# Mutating an antibody against a plant ACT domain

A phenylalanine closes the chain of this ACT domain-containing protein from Brassicaceae, putting an aromatic ring right beside the free C-terminus. An antibody Fv was designed against the surface around it, and a script then tried mutations, each time on the best design so far, called the parent sequence here. All structures and effects below came from a prediction model, and real binding may differ.

Target sequence: MSFLGEMGNYSERSSSLLPKLSIYSRDSTIEMNLIMDLNMKRVMLHELVSVFEEEGAQVINANLQNLNDRMIIYTIVGQAIICRIGIDPSRIEERVRDLIF

Starting antibody: VH: EVQLQESGPGLVKPSETLSLTCTVSGDSVSEYRWNWIRQPPGRALEWMGYISYSGKTYYSLSLRSRITISRDTSKNQYSLRLSSVTAADTAMYYCALRVLRLSGLGYWGQGTTVTVSS VL: DIVLTQSPSSLSASVGDRVTITCRASESIIKKGNNWLHWFQQKPGKAPKLLIYLADDLQSGVPSRFSGSGSGTDFTLTISSLQPEDFATYYCQQSKSSLLTFGQGTKLEIK

Co-folded model of the target and the binder:
């Protein structure tokens, strides 16, 4: 079950609180997906990108897309600058959550 | 939607520990920032502390030596313990939620009164 | 601790009046481009209700007669045309610090 498949069903599952944050890491790659309310004050994409870069992840994709008239998704894919050292997904998640929550 | 409900004993003896629980429905206690606020009768609101999504706790300077906030994810609850209570701790106690850093305390319980009396 | 001082402590006004309540912070509460000041309404026997967040953003479901303004240390809550249901106590609250604080409150009575 892909993350996008799960995100596509979000509005059907619940009208629970936004935002929703998902962080997935595999090998030296980390992917962040963040759904936020379009009508609320929101963290800027460049602030999230900065967290990745400061934690040693080179951002290879960063995108903002409306899911519908109430929701926007941020997608950031980062790759470890030094593959042998890697990246700390828990540290990135903590810093991202500090910007949002 | 998200609802918060305070529960616990309404009467606590001096020098004992005040213990309250906030039961959360509609979302997970492992997310966001979960607060305790109190209000002595006829007086101003006083922020006591919160527990964040990471499990870190933050306490007001005046209470930090006596307060513990914790959570139980299996019951979707978070709790307040205030030790060595006196009559000054008599108040209405509220649980409250801040979802976004770029927002405020948007969700509140209805409150529960705690009286400290012999 | 960041101290918030509200003025006046109480006031009386008539339906239809424009009402202003001020909040002064003991230090600037600007951080990363935001004013971390919030306004609450509390009616007797009820939990507080968030009205305004980040100084001037209106909370969902709050009537547009409520507005917030100010920056740095000096903030104002305005009710453009007072209604009977606006009888309440109003609090400012800061979240610049991880140690949150409230103002002492302003009691609004309607004549």
């Amino acid at each position: 079950m892909s993350f996008l498949g799960e995100m596509g069903n979000y509005s059907e599952r619940s009208s629970s609180l936004l935002p929703k944050l998902s962080i997935y890491s595999r090998d030296s790659t980390i992917e962040m997906n963040l759904i936020m309310d379009l009508n609320m004050k929101r963290v800027m994409l460049h602030e999230l990108v900065s967290v990745f870069e400061e934690e040693g992840a080179q951002v290879i994709n960063a995108n903002l897309q409306n899911l519908n008239d109430r929701m926007i998704i941020y997608t950031i894919v980062g790759q470890a600058i030094i593959c042998r050292i890697g990246i700390d997904p828990s540290r990135i998640e903590e810093r991202v959550r500090d910007l949002i929550f | 939607e998200v609802q918060l409900q305070e529960s616990g004993p309404g009467l606590v003896k001096p020098s004992e520990t005040l213990s309250l629980t906030c039961t959360v429905s509609g979302d997970s206690v492992s997310e966001y920032r979960w607060n305790w606020i109190r209000q002595p009768p006829g007086r101003a609101l006083e922020w006591m502390g919160y527990i964040s999504y990471s499990g870190k706790t933050y306490y007001s300077l005046s209470l930090r030596s006596r307060i513990t906030i914790s959570r139980d994810t299996s019951k979707n609850q978070y709790s307040l313990r205030l030790s060595s209570v006196t009559a000054a701790d008599t108040a209405m106690y509220y649980c409250a939620l801040r979802v976004l850093r770029l927002s405020g305390l948007g969700y509140w319980g209805q409150g529960t009164t705690v009286t400290v009396s012999s | 601790d960041i101290v918030l001082t509200q003025s006046p402590s109480s006031l009386s006004a008539s339906v239809g009046d424009r009402v202003t309540i001020t909040c002064r912070a003991s230090e600037s509460i600007i951080k990363k481009g935001n004013n971390w000041l919030h306004w609450f309404q509390q009616k007797p026997g009820k939990a507080p209700k968030l009205l305004i967040y980040l100084a001037d953003d209106l909370q969902s479901g709050v009537p547009s007669r409520f507005s917030g303004s100010g920056s740095g240390t000096d903030f104002t809550l305005t009710i453009s045309s007072l209604q009977p249901e606006d009888f309440a106590t109003y609090y400012c609250q800061q979240s610049k610090s991880s140690l949150l604080t409230f103002g002492q409150g302003t009691k609004l009575e309607i004549k």

The prefixes H: and L: mark the antibody's heavy and light chains, each numbered sequentially. Residues without a prefix belong to the target. The site combined the terminal phenylalanine, F101, and the helix just before it (R97 to I100) with two other stretches, S15 to K20 and M36 to V43.

## H:Y53E

In CDR-H2, H:Y53 lay against R97 and F101 and hydrogen-bonded to D98. Glutamate was predicted to be severely damaging, and the complex could no longer be modelled with confidence. Losing the ring probably cost packing, while the new negative charge would have faced the acidic D98.

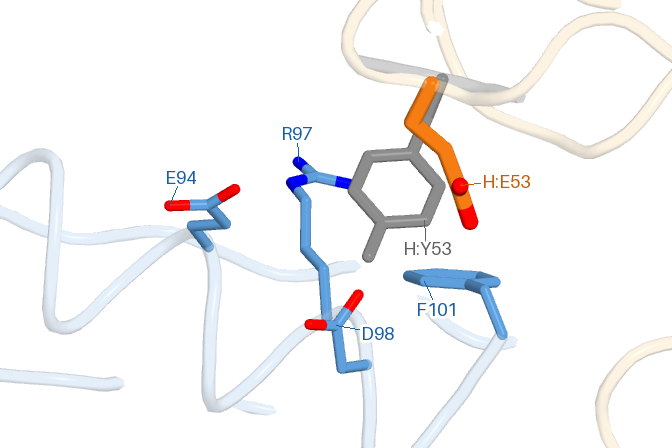
H:Y53E overlaid on the parent's pose near E94, R97, D98 and F101, with the old side chain gray, the new one orange and target residues blue. Each close-up shows one of several predicted models, with close polar atoms joined by dashes; a bond that most other predictions lack is treated as absent in the text.

## L:N34W/L:Y53D

L:N34 in CDR-L1 and L:Y53 in CDR-L2 both only grazed K41. Predicted binding was weaker with the pair mutated. No reliable pose emerged, and such faint original contacts explain little about which mutation mattered.

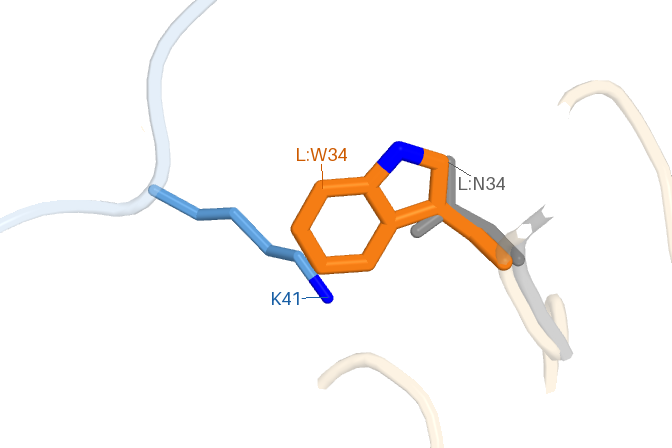
L:N34W beside K41, superimposed on the parent's pose.

## H:L102N

H:L102 in CDR-H3 rested on K41 and R42. Asparagine was predicted to impair binding greatly, leaving the antibody's placement uncertain. Lysine and arginine have long hydrocarbon stems beneath their charges, which a leucine probably covers better than a short polar amide can.

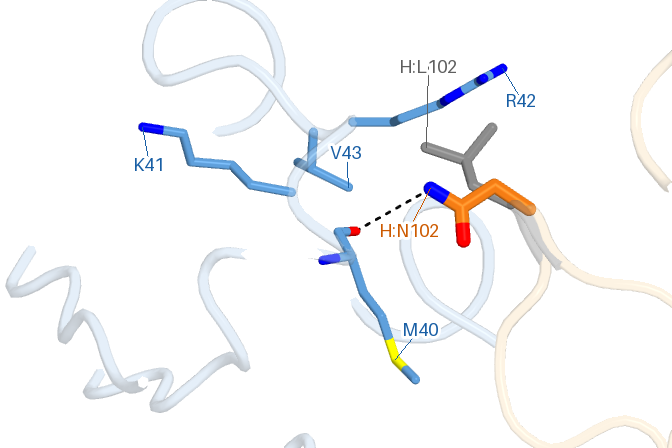
H:L102N with M40, K41, R42 and V43.

## H:Y53F/H:V99L

This variant removed the hydroxyl from H:Y53, the neighbor of R97, D98 and F101, and enlarged H:V99, which touched L17 from CDR-H3. Together the mutations were predicted to be highly advantageous, and the variant became the parent sequence.

The pose shifted: H:F53 packed against E94, R97 and D98, H:L99 just brushed F101, and H:R33 gained a salt bridge to D98. The tyrosine's hydrogen bonds seemed dispensable, although neither mutation could be credited separately.

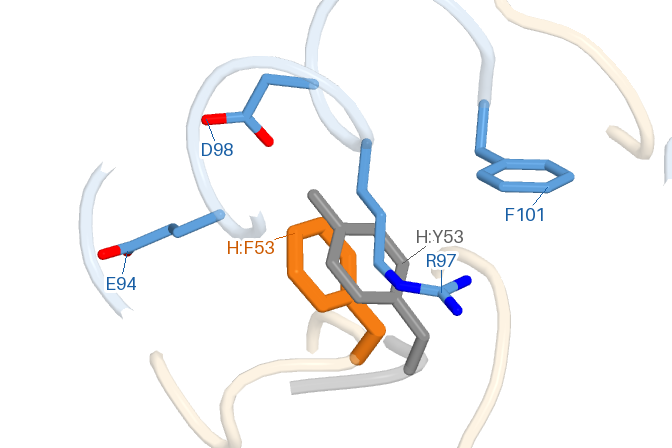
H:Y53F among E94, R97, D98 and F101.

## H:L100M

H:L100 in CDR-H3 sat in a hydrophobic patch made of P19, M36, M40 and F101. Methionine was predicted to improve binding and was carried forward.

It kept P19, M36 and M40 and reached I100 in place of F101. The pose moved again, giving up the salt bridges from H:R33 to D98 and H:K56 to E94, but restoring the one from H:D27 to K20, along with packing around L17. A flexible, unbranched chain may have filled the patch while letting the antibody settle toward L17.

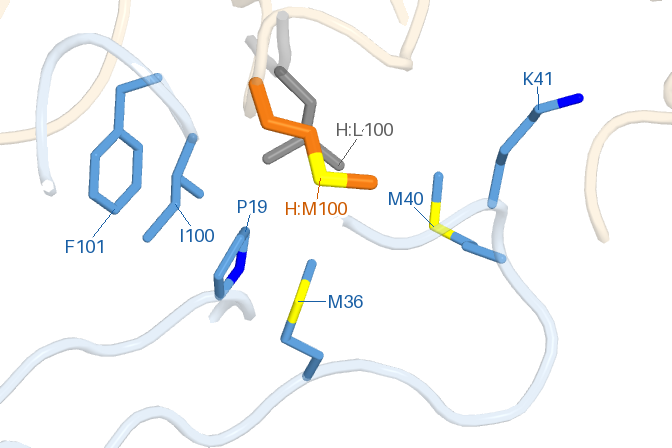
H:L100M with P19, M36, M40, K41, I100 and F101.

## H:L99F

By now H:L99 leaned on L17. With phenylalanine there, predicted binding was weaker. The ring met L18 and P19 instead, H:V2 and H:D27 lost L17, and the K20 salt bridge broke. Salt bridges to E94 and D98 returned, but the extra bulk apparently disturbed a more valuable arrangement around L17.

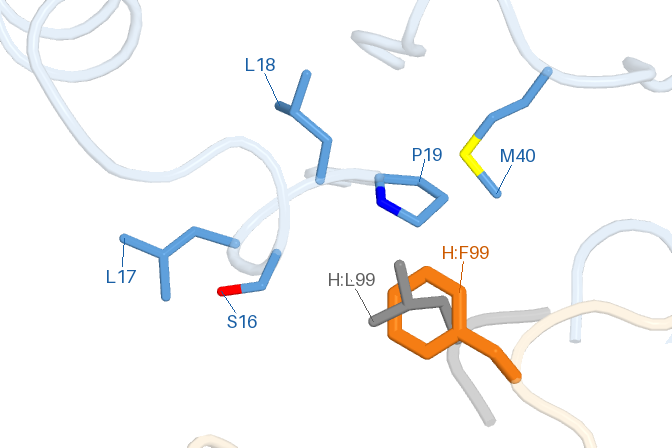
H:L99F near S16, L17, L18, P19 and M40.

## H:D27Q/H:S103W

H:D27 in CDR-H1 touched L17 and paired with K20, whereas H:S103 in CDR-H3 scarcely reached M40. The double mutation was predicted to be damaging.

The tryptophan packed on D37 and M40 and hydrogen-bonded to the K41 backbone, and the glutamine bonded to the S16 backbone. However, the K20 salt bridge disappeared, and H:V2 and H:Y32 let go of L17. Those losses may have outweighed the gains, with either mutation a possible cause.

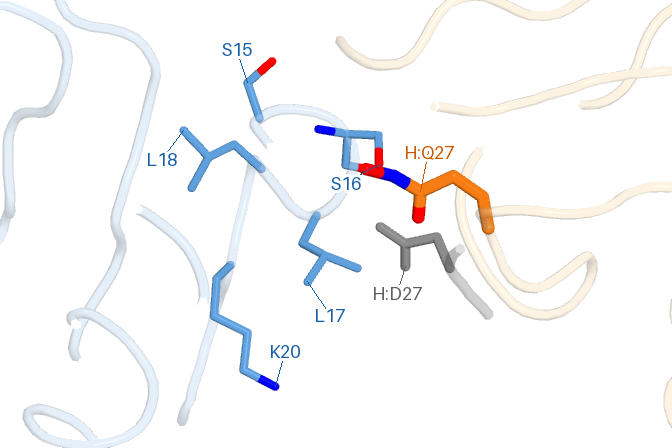
H:D27Q beside the target's S15 to L18 and K20.

## H:Y32I/L:Y53L

H:Y32 in CDR-H1 spanned L17, P19 and F101, with hydrogen bonds to K20 and the P19 backbone. L:Y53 only skimmed N39, M40 and K41. Replacing both was predicted to impair binding sharply, and no dependable pose remained. H:Y32I was the likelier cause, since isoleucine has neither tyrosine's reach nor its hydroxyl, but it was not tested alone.

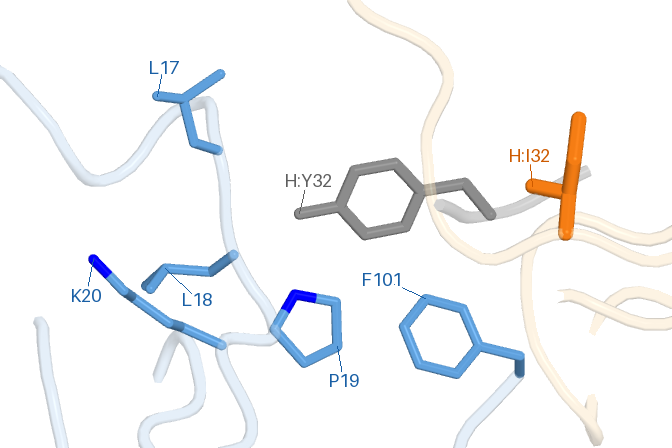
H:Y32I with L17, L18, P19, K20 and F101.

## L:W36Y

The framework residue L:W36 had no persistent contact with the target. Predicted binding was stronger with tyrosine, and this variant became the parent sequence. L:Y36 also stayed clear of the target, though H:Y32 gained packing on L18. An indirect adjustment of the loops is possible, but the contacts do not establish a cause.

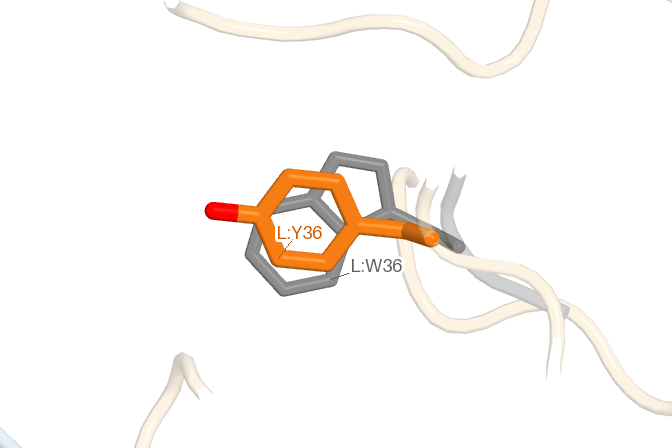
L:W36Y, with no target residue close enough to be drawn.

## H:L99Y/H:R101N

H:L99 touched L17 and M40. H:R101, also in CDR-H3, formed a salt bridge with D98, packed on F101 and hydrogen-bonded to the backbones of D98 and I100. This combination was predicted to be very damaging.

Asparagine retained backbone bonds and F101 packing but could not form the salt bridge. Tyrosine turned to S16, while H:V2 lost L17 and H:D27 lost K20. That echoed H:L99F, suggesting again that a ring fitted poorly here, though the lost arginine may have contributed.

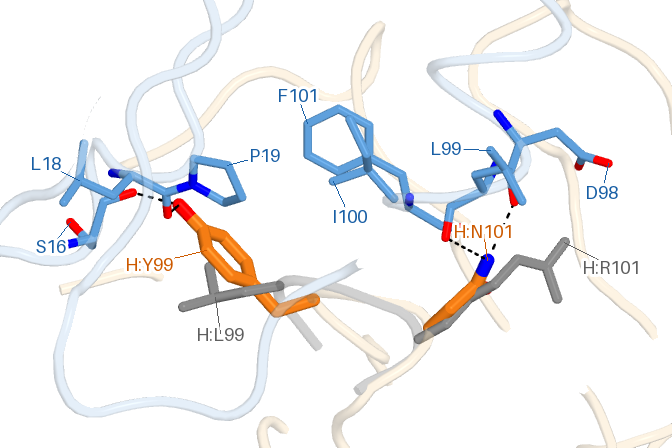
H:R101N and H:L99Y with S16, L18, P19 and D98 to F101.

## H:Y32R

H:Y32 now packed against L17, L18, P19 and F101, and hydrogen-bonded to K20 and the backbones of L17 and P19. Arginine was predicted to impair binding.

It preserved the backbone bonds and the F101 contact, but not the packing along L17 to P19, and H:D27 lost its salt bridge to K20. Hydrogen bonding alone seemed insufficient, and a positive charge near K20 was probably unwelcome.

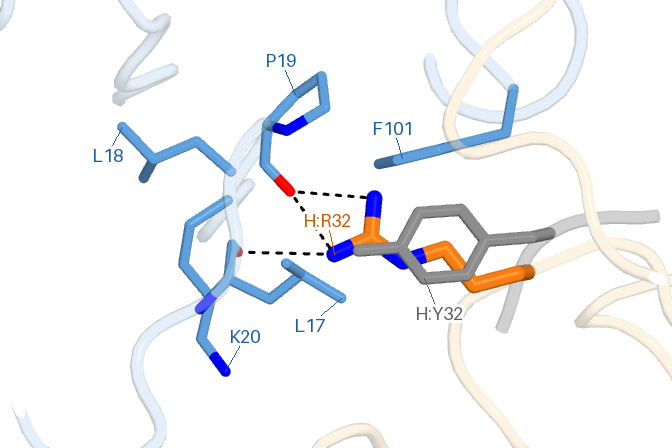
H:Y32R alongside L17, L18, P19, K20 and F101.

## H:M100I

H:M100 contacted P19, M36, M40 and I100. Predicted binding weakened when it became isoleucine. The new residue missed M36, and several contacts with L17 were lost elsewhere. As methionine had also outperformed leucine, which did reach M36, shape and flexibility probably mattered beyond hydrophobicity.

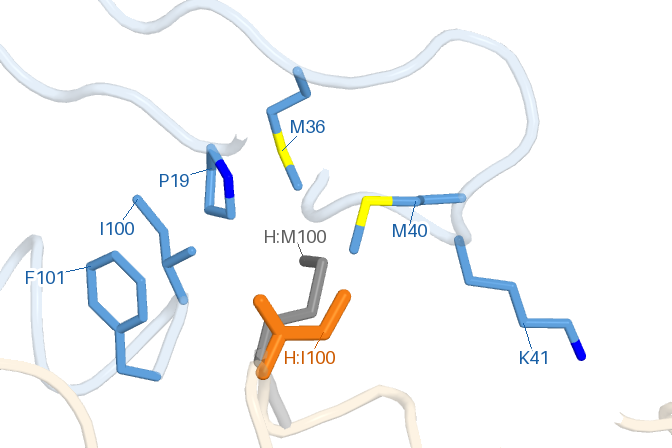
H:M100I with P19, M36, M40, K41, I100 and F101.

## H:F53V

H:F53 lay against R97 and F101. Valine was predicted to be damaging. It touched the same residues, so the contacts alone give no explanation, but a small side chain presumably covered less of them than a flat ring did.

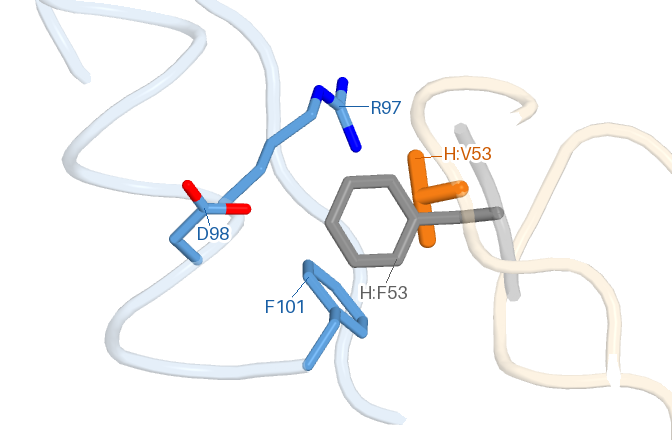
H:F53V next to R97, D98 and F101.

## H:D27Y/H:L102V

H:D27 held L17 through packing and a backbone hydrogen bond and paired with K20, while H:L102 covered K41 and R42. The variant's predicted binding was weaker.

Tyrosine kept the L17 packing and bonded to the L18 backbone, but the salt bridge was gone and H:Y32 lost L17 and L18. Valine reached R42 but not K41. Either the missing charge or the shorter side chain could have been responsible.

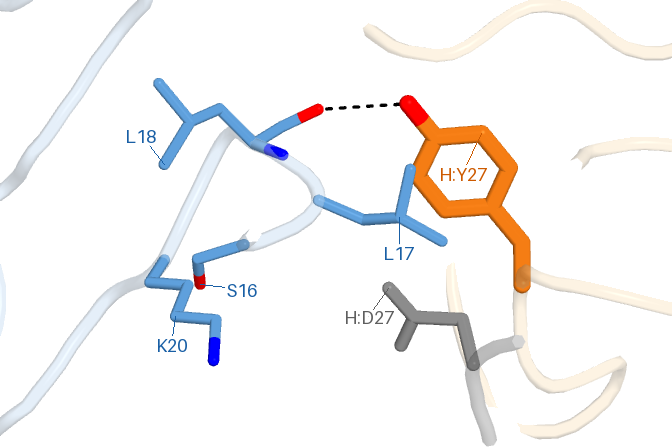
H:D27Y near S16, L17, L18 and K20.

## H:Y32V/L:L54R

These mutations replaced H:Y32, which bridged the L17 to K20 stretch and F101, and L:L54 in CDR-L2, which rested on K41. Predicted binding was far weaker, and the model found no convincing pose. Valine was probably too small to span the tyrosine's partners, and arginine may have repelled K41, but the effects could not be separated.

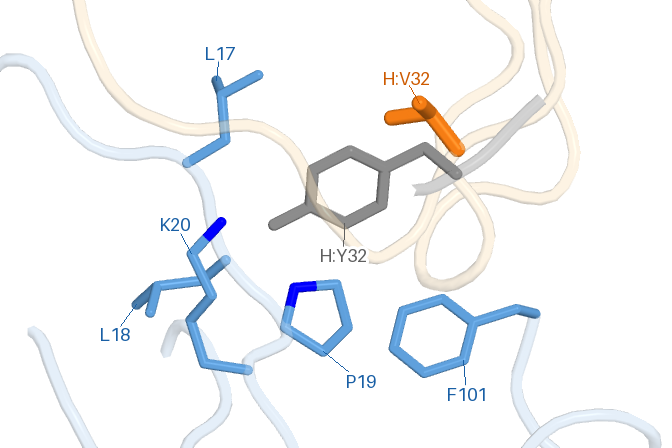
H:Y32V placed on the parent's pose, with L17, L18, P19, K20 and F101.

## H:G26S

H:G26 in CDR-H1 made only glancing contact with S15 and S16. Serine was predicted to be tolerated, with essentially no change, so the parent sequence stayed. It grazed S15, and elsewhere H:L102 traded R42 for V43 and H:D27 lost its bond to the L17 backbone. This edge of the interface seemed to have room for a small side chain.

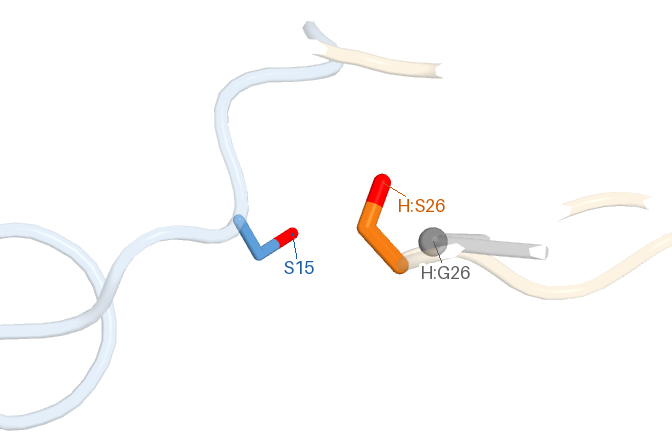
H:G26S beside S15.

## What this target wants from a binder

The best design carried H:Y53F/H:V99L/H:L100M/L:W36Y. Its interface was modelled with confidence, and its predicted binding was much stronger than that of the starting antibody.

Final antibody: VH: EVQLQESGPGLVKPSETLSLTCTVSGDSVSEYRWNWIRQPPGRALEWMGYISFSGKTYYSLSLRSRITISRDTSKNQYSLRLSSVTAADTAMYYCALRLMRLSGLGYWGQGTTVTVSS VL: DIVLTQSPSSLSASVGDRVTITCRASESIIKKGNNYLHWFQQKPGKAPKLLIYLADDLQSGVPSRFSGSGSGTDFTLTISSLQPEDFATYYCQQSKSSLLTFGQGTKLEIK

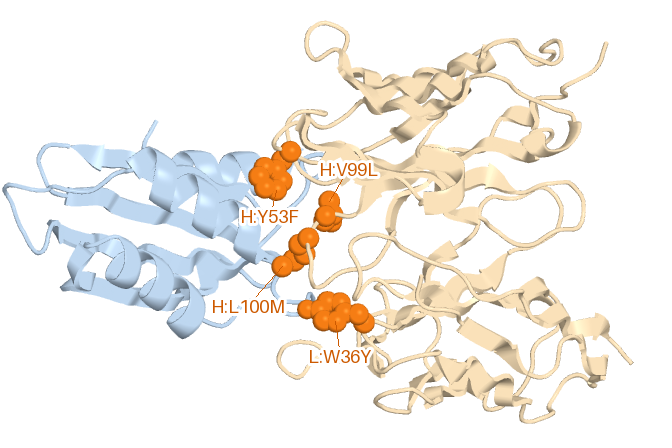
The whole final complex, with the target pale blue, the antibody pale orange and side chains that differ from the start as orange spheres.

The predictions favored a binder that held the L17 to K20 stretch and the C-terminus together. Tyrosine at H:32 linked them through packing and hydrogen bonds, supported by leucine at H:99 against L17. They also favored phenylalanine at H:53 over R97 and F101, flexible methionine at H:100 among P19, M36, M40 and I100, and leucine at H:102 along K41 and R42. Away from the target, tyrosine was preferred to tryptophan at L:36.

Aspartate at H:27 facing K20 and arginine at H:101 facing D98 looked worth keeping, although both were only replaced alongside other mutations. The predictions argued against losing the ring at H:32 or H:53, adding one at H:99, branching at H:100, or putting a short polar residue at H:102. New contacts near D98 generally did not pay when they came with a looser hold on L17 and K20.